# Sequence changes in a nanobody designed against an imm11 family protein

The target was an imm11 family protein from Flavobacteriales.

Target sequence: MKYYFLKHIINEGDIYIPFEYGDSITLLRDNKDSKLKKIPFVGKKETDYYAVTGHVISNHFKTFLELNTIPNIEFIPITFENKKKEELKAYAIKFTTTEDCIDPEKSDVVILLDTIREINKISFKKDFNMKFFLIKGYDYEIVVDNDMKEAMEKSNLKGISFTVIDENYKF

Starting nanobody, numbered sequentially: QVQLQESGGGLVQAGGSLRLSCAASGNFFSRLAFGWYRQAPGKEREFVAGIVIAGPNYADSVKGRFTISRDNAKNTVYLQMNSLKPEDTAVYYCAARFPSSSFLYWGQGTQVTVSS

A model of the two together, with the target as the first chain:
């Protein structure tokens, strides 16, 4: 079974969220107090993936995921706005689990306090089978299987690409 | 977990330049987002510059004078500070974040002093 990292792709003019607002995104995703109720964005072109922080996605991408019945995720609505007060409605993905999916014998990682501190090689457990998930201890890149990758490509989701997770992947 | 080590601070005359460096430990460097913050005496810590996959962004007070960059081969983030002013005097802190976390890792800070 092949697995892929879902990558955020930014083209000129694409909407994105500046670094300094990442705290606000994660606070709102986690239903915690945030000074900002509407988070600033820049850019003009809507895509389907706006920020790796919080895994912020479009309604189109959210609807795709709902139709594919992905377990272990929730969608937290967040309102973004630009300097012209134009609003963008989007969603942070809240993963309710992360997956203990790495084969410790075939992988080359250093884990400390449930966090992966170094990665040289990832191999997945033989019987592991999920379509859309986060790796336990390495929870900032979404992982998809080949079937999910092909389904996403057919849905014409913008602002993403896929990189195979194999022995040659450079971290 | 992530350890950040800043360098490059010091005393400089107004109009001068400094380059701050922030070395990050671990092989996750290319996955982290980074920022620079500063704190002047008696003031709150304020955002200066940040860099995400989409590119850099800057506080209005430094736009056009400061440049944030990253070198993945050296696991280092830089802040190039040009046309320095006395109001840029502060302790400068490097910050890093995993995208899925509200938690910021902080460096120890480096003093920048701009004399008139």
């Amino acid at each position: 079974m092949k697995y892929y990292f879902l990558k955020h792709i930014i083209n000129e003019g694409d909407i994105y969220i500046p670094f300094e607002y990442g705290d606000s995104i994660t606070l709102l995703r986690d239903n915690k107090d945030s000074k900002l109720k509407k988070i600033p964005f820049v850019g003009k072109k809507e895509t389907d993936y706006y920020a790796v922080t919080g895994h912020v996605i479009s309604n189109h991408f959210k609807t795709f995921l709902e139709l594919n019945t992905i377990p272990n995720i929730e969608f937290i609505p967040i309102t973004f706005e630009n300097k012209k007060k134009e609003e963008l409605k989007a969603y942070a993905i809240k993963f309710t689990t992360t997956e203990d999916c790495i084969d410790p014998e075939k992988s080359d990682v250093v884990i400390l306090l449930d966090t992966i501190r170094e990665i040289n090689k990832i191999s997945f457990k033989k019987d592991f089978n999920m379509k859309f998930f986060l790796i336990k201890g390495y929870d900032y890149e979404i992982v998809v299987d080949n079937d999910m990758k092909e389904a996403m490509e057919k849905s014409n989701l913008k602002g993403i690409s896929f990189t195979v997770i194999d022995e040659n992947y450079k971290f | 977990q992530v350890q950040l080590q800043e360098s490059g601070g010091g005393l400089v005359q107004a109009g001068g330049s400094l380059r701050l460096s922030c070395a990050a430990s671990g092989n996750f460097f290319s996955r982290l987002a980074f920022g620079w913050y500063r704190q002047a005496p008696g003031k709150e810590r304020e955002f200066v510059a940040g860099i995400v996959i989409a590119g850099p962004n800057y506080a209005d007070s430094v736009k056009g004078r400061f440049t944030i960059s990253r070198d993945n081969a050296k696991n280092t983030v830089y802040l190039q500070m040009n046309s320095l002013k006395p109001e840029d005097t502060a302790v400068y802190y490097c910050a890093a974040r995993f995208p899925s976390s509200s938690f910021l890792y902080w460096g120890q800070g480096t003093q920048v002093t701009v004399s008139s």

All structures and effects were computed, not measured, with each outcome drawn from a comparison of predicted interfaces.

(1) The first mutant had histidine in place of Asn57, a CDR2 residue that lay against target Pro18 and hydrogen-bonded to Glu20 and the Phe19 backbone. Predicted binding was greatly reduced, and the parent sequence was kept. No reliable complex emerged. In this background, the bulkier ring may have been unable to reproduce the amide's bonding geometry.

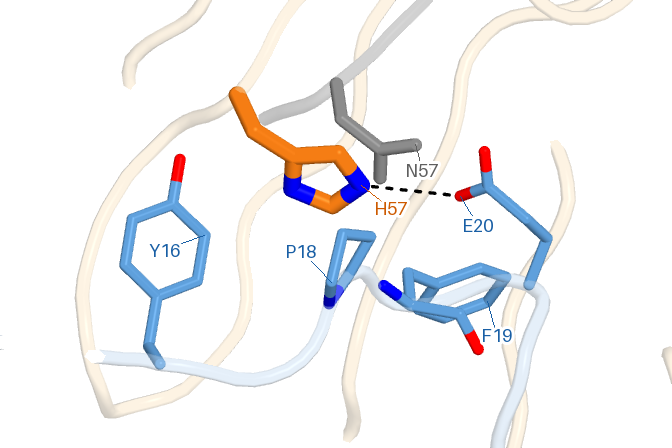
Histidine in place of Asn57 near target Pro18, Phe19 and Glu20, with the old side chain gray, the new one orange and target residues blue. Only one of the repeated predictions is pictured each time, with dashes for its possible hydrogen bonds; the description keeps to bonds found in a majority of the models.

(2) Valine in place of Ala54 (CDR2) was combined with lysine in place of Pro99 (CDR3). The alanine had touched target Ile10 and Tyr16, and the proline target Val52 and Tyr140. The calculation strongly disfavored the pair, which was dropped. The model could not place this mutant with confidence. Crowding by valine or a charge on a largely nonpolar patch could have been responsible.

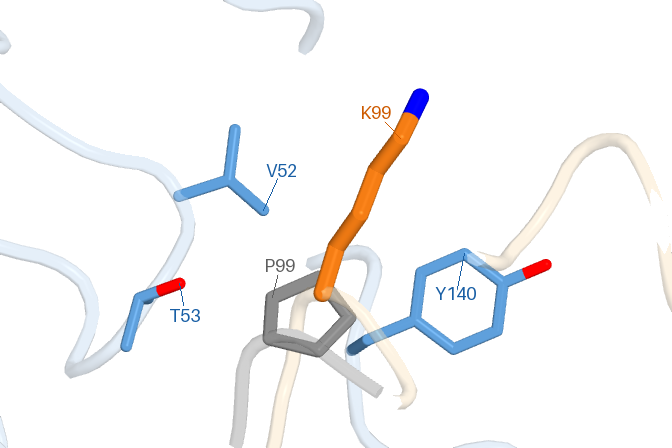
Lysine in place of Pro99, overlaid on the parent pose, with target Val52, Thr53 and Tyr140.

(3) Glycine was put in place of Ser101, a CDR3 residue that only grazed target Thr26. Predicted binding was improved, and this mutant became the parent sequence. Glycine made no more contact than serine, but nanobody Arg97 and Leu104 now packed against target Phe19, and Phe28 reached target Tyr140, while Asn27 left target Glu118. Glycine's backbone freedom probably let the loop settle more closely.

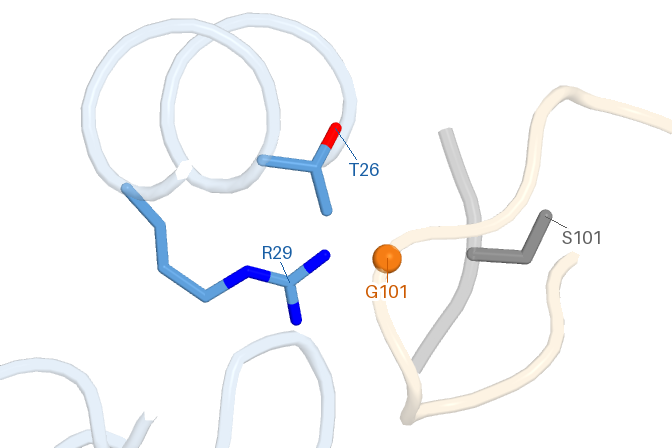
Glycine in place of Ser101, with target Thr26 and Arg29.

(4) This mutant carried tyrosine in place of Leu104, which rested on target Phe19 from CDR3. By the model it was far less likely to bind, so leucine stayed. Its pose was uncertain, and the longer, rigid side chain may have fitted poorly beside the target helix bearing Phe19.

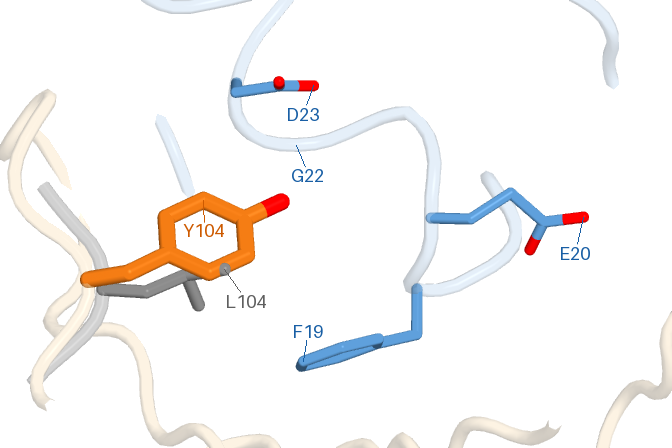
Tyrosine in place of Leu104, with target Phe19, Glu20, Gly22 and Asp23.

(5) Arginine in place of Gly35 (CDR1) accompanied histidine in place of Arg97 (CDR3). Gly35 had only brushed target Phe19. Arg97 had formed a salt bridge with target Asp23, hydrogen-bonded to the Phe19 backbone and packed on that helix and Thr53. Predicted binding was much weaker, and neither change was retained. No dependable pose was found. The shorter, mostly neutral histidine was unlikely to sustain the salt bridge, and arginine at 35 could have crowded Phe19.

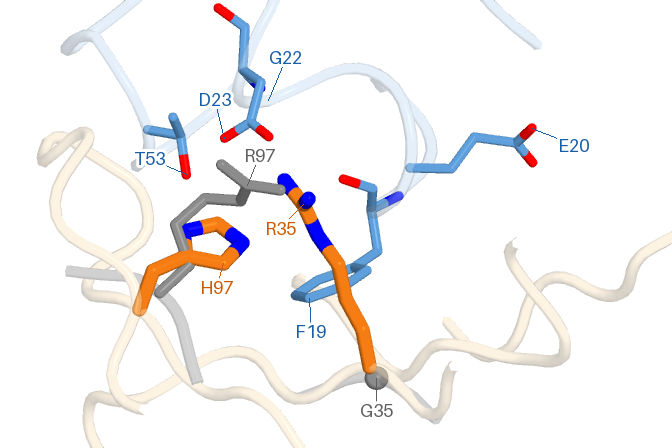
Histidine in place of Arg97 and arginine in place of Gly35, overlaid on the parent pose, with target Phe19 and Asp23.

(6) Two CDR3 changes were made, tyrosine in place of Ala95 and leucine in place of Pro99. Ala95 had lain at the edge of target Phe19, while Pro99 had contacted target Val52 and Tyr140 and made a backbone hydrogen bond with target Gly54. The combination was predicted to diminish binding sharply and was discarded. The complex was poorly defined. Tyrosine may have been too large for the space near Phe19, although its effect could not be separated from leucine's.

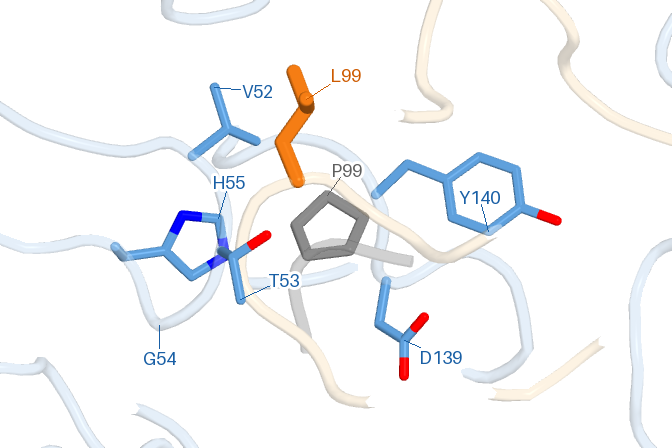
Leucine in place of Pro99, overlaid on the parent pose, with target Val52, Gly54 and Tyr140.

(7) In CDR1, glutamate in place of Arg31 was paired with valine in place of Phe34. Phe34 had made slight contact with target Phe19. Arg31, though close to the target's positive Lys7, had formed a salt bridge with Glu141, hydrogen-bonded to Tyr138 and Tyr169, and packed on Tyr140 and Phe171. Predicted binding fell steeply, leaving the parent sequence as it was. No convincing pose remained. Charge reversal beside target Glu141 was a plausible cause, but valine might also have disturbed the nanobody's core.

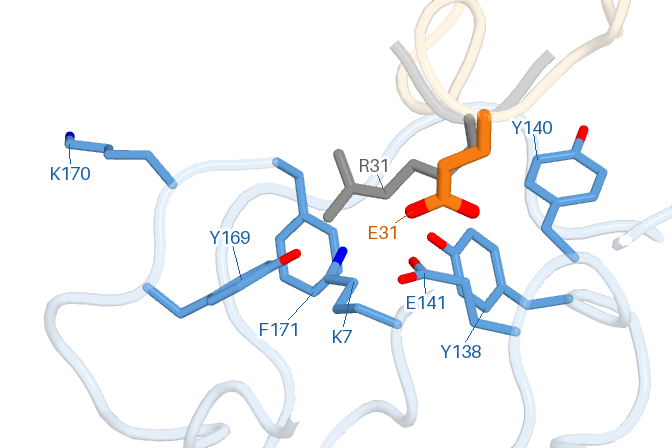
Glutamate in place of Arg31, overlaid on the parent pose, with target Lys7, Tyr138, Glu141 and Tyr169.

(8) Aspartate was introduced in place of Gly35, which sat just within reach of target Phe19. The change was heavily disfavored by the calculation and was not kept. The model gave no trustworthy arrangement. As with the earlier arginine, this suggested little tolerance for a charged side chain next to the aromatic ring.

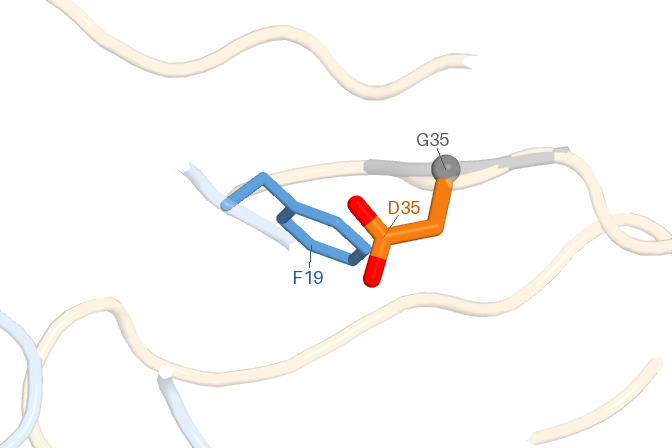
Aspartate in place of Gly35, overlaid on the parent pose, with target Phe19.

(9) Aspartate in place of Asn57 came with serine in place of Gly101. The asparagine had packed on target Pro18 and hydrogen-bonded to Glu20, and the glycine had skimmed target Thr26. Predicted binding was weaker, and the parent sequence stood. Asp57 still touched Pro18 but lost the bond to Glu20, as expected between like charges. Nanobody Asn27 and Phe28 also shifted from target Ile119 toward Glu118 and Phe171, respectively. Restoring serine undid the change in mutant 3 and probably shared in the loss.

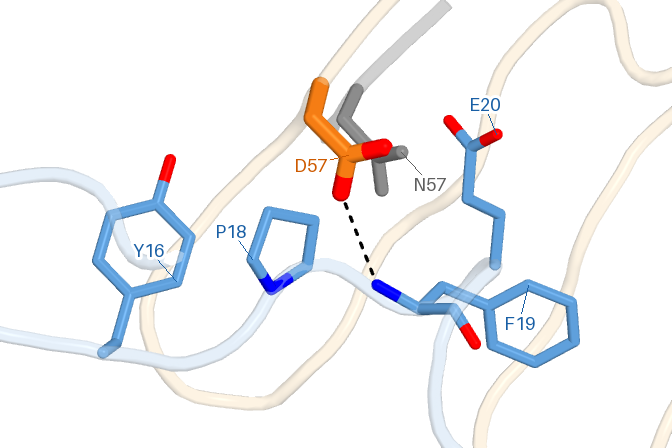
Aspartate in place of Asn57, with target Pro18, Phe19 and Glu20.

(10) The next mutant had phenylalanine in place of Pro99, whose target partners were Val52, Tyr140 and the Gly54 backbone. Predicted binding was essentially unchanged, and proline was retained. Phe99 kept the Val52 contact, lost Tyr140 and bonded through its backbone to target Thr53 instead of Gly54. These exchanges appeared to balance, so proline itself was not indispensable.

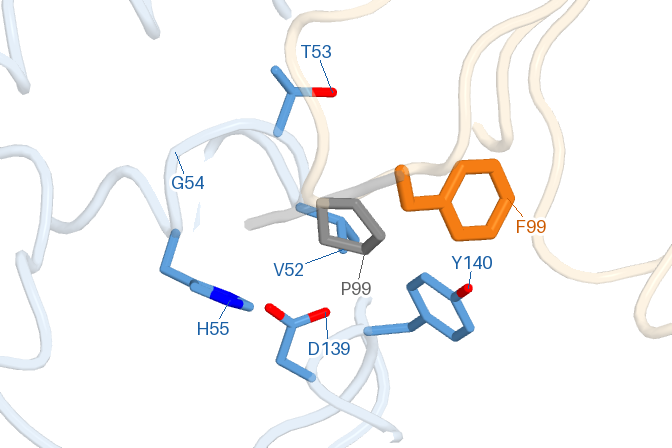
Phenylalanine in place of Pro99, with target Val52, Thr53, Gly54 and Tyr140.

(11) Proline in place of Phe98 was joined by tyrosine in place of Ser100, both in CDR3. Phe98 had leaned on target Tyr140. Ser100 had hydrogen-bonded to target Asp139 and, through its backbone, to Arg29. The pair was predicted to boost binding greatly and entered the parent sequence. Pro98 scarcely reached Tyr140. Tyr100 kept the Arg29 bond, packed among target Arg29, His55, Phe95, Leu134 and Asp139, and hydrogen-bonded to the Phe95 backbone. The ring probably filled space that serine left empty, and proline may have stiffened the loop, but neither change was tested alone.

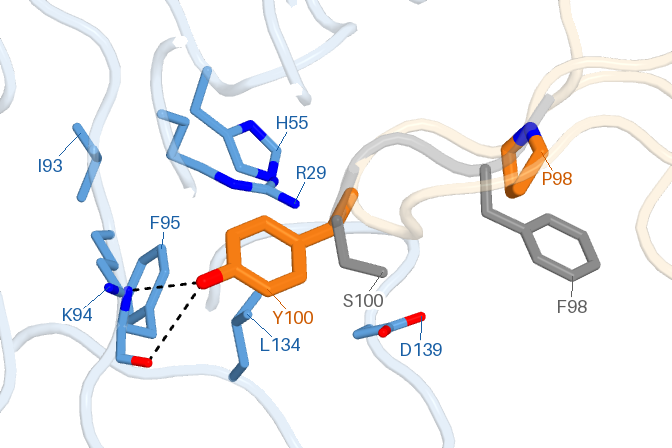
Tyrosine in place of Ser100 and proline in place of Phe98, with target Arg29, His55, Phe95, Leu134 and Asp139.

(12) Lysine in place of Pro99 was combined with tryptophan in place of Tyr100. Pro99 had adjoined target Val52, Gly54 and Tyr140, and Tyr100 had made the contacts just described. The model rated this mutant much less likely to bind, and it was set aside. Its placement was unresolved. Lysine had also been present in mutant 2, making it a suspect, while tryptophan lacked the hydroxyl that presumably bonded to target Phe95.

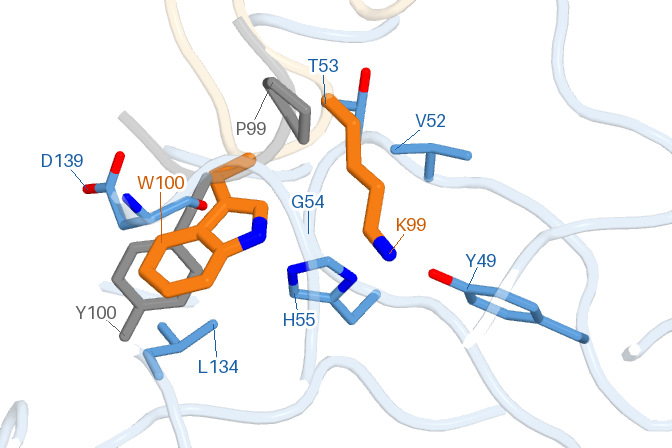
Tryptophan in place of Tyr100 and lysine in place of Pro99, overlaid on the parent pose, with target Val52, His55, Leu134 and Asp139.

(13) This mutant had asparagine in place of Arg97 and phenylalanine in place of Gly101. Arg97 had engaged target Phe19, Gly22, Asp23 and Thr53, whereas Gly101 had lightly touched target Thr26 and Arg29. Predicted binding was severely reduced, and both changes were dropped. No pose was well supported. Asparagine could not supply the salt bridge to Asp23, and phenylalanine would have restricted the backbone where even serine was disfavored.

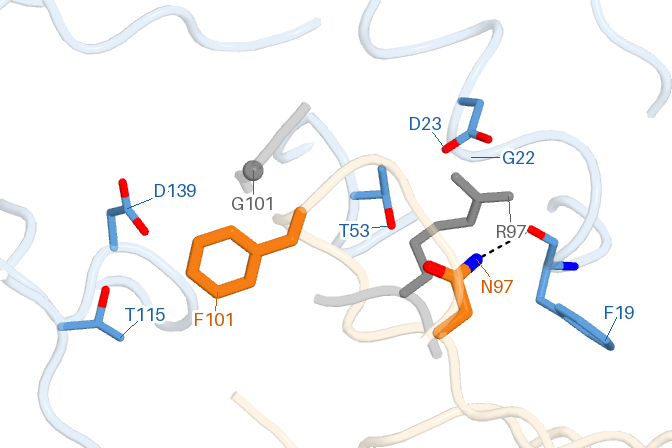
Asparagine in place of Arg97 and phenylalanine in place of Gly101, with target Phe19, Gly22, Asp23 and Thr53.

(14) Tyrosine in place of Leu104 was tested again, now that the leucine only skirted target Phe19 and Asp23. The calculation strongly disfavored it, and the parent sequence was kept. Tyr104 packed on Phe19, but the salt bridge from nanobody Arg97 to target Asp23 disappeared. The ring may have displaced the arginine, at a cost that new CDR1 contacts did not offset.

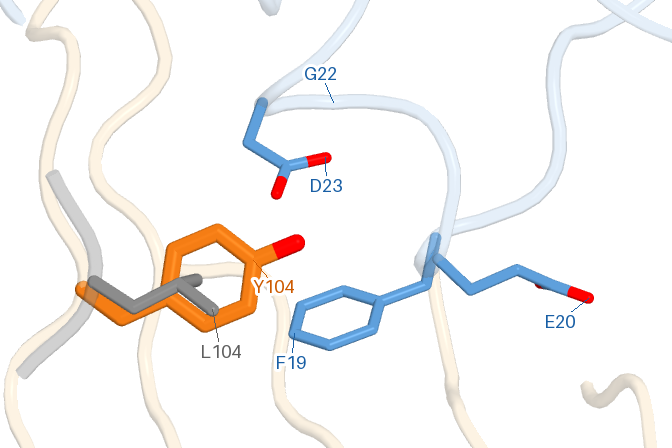
Tyrosine in place of Leu104, with target Phe19, Gly22 and Asp23.

(15) In CDR2, tryptophan in place of Gly55 was paired with histidine in place of Asn57. Gly55 had made no consistent contact, and Asn57 had touched target Pro18 and hydrogen-bonded to Tyr16. Predicted binding was stronger, and both changes were kept. Trp55 covered target Ile10, Asn11, Glu12 and Tyr16 and hydrogen-bonded to the Ile10 backbone. His57 packed on Pro18 and bonded to target Glu20. Given mutant 1, the surface buried by tryptophan was the likelier source of the gain, although the background also differed and neither change was isolated here.

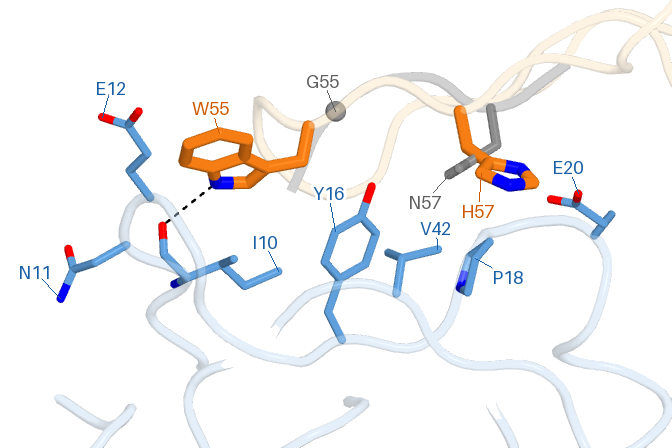
Histidine in place of Asn57 and tryptophan in place of Gly55, with target Ile10, Asn11, Glu12, Tyr16, Pro18 and Glu20.

Mutant 15 was the best design overall, carrying Trp55, His57, Pro98, Tyr100 and Gly101. Its interface was modelled with confidence, and its predicted binding was far stronger than that of the starting nanobody.

Final sequence: QVQLQESGGGLVQAGGSLRLSCAASGNFFSRLAFGWYRQAPGKEREFVAGIVIAWPHYADSVKGRFTISRDNAKNTVYLQMNSLKPEDTAVYYCAARPPYGSFLYWGQGTQVTVSS

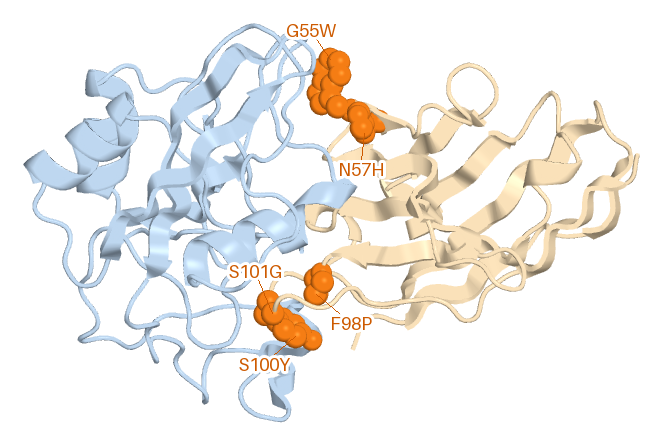
The final complex, with the target pale blue, the nanobody pale orange and side chains differing from the start as orange spheres.

For this target, the predictions favored a nonpolar surround for target Phe19, supplied by nanobody Ala33, Tyr37, Val52 and Leu104, with positions 35 and 95 left small. They favored arginines at 31 and 97, opposite target Glu141 and Asp23, although these were only replaced alongside other changes. Nanobody Phe28, never varied, covered the target strand from Ile116 to Ile119.

Gains came with glycine at 101, tryptophan at 55 against the target's Ile10 loop, and tyrosine at 100 alongside Pro98, though only the Asp139 contact of Tyr100 was evident in the final model. Position 57 appeared to suit a hydrogen-bond donor near target Glu20, with histidine favored only alongside Trp55, and position 99 accepted proline or phenylalanine. The predictions argued against charge at 35, tyrosine at 104 and, less conclusively, acidic residues at 31 or 57 and lysine at 99.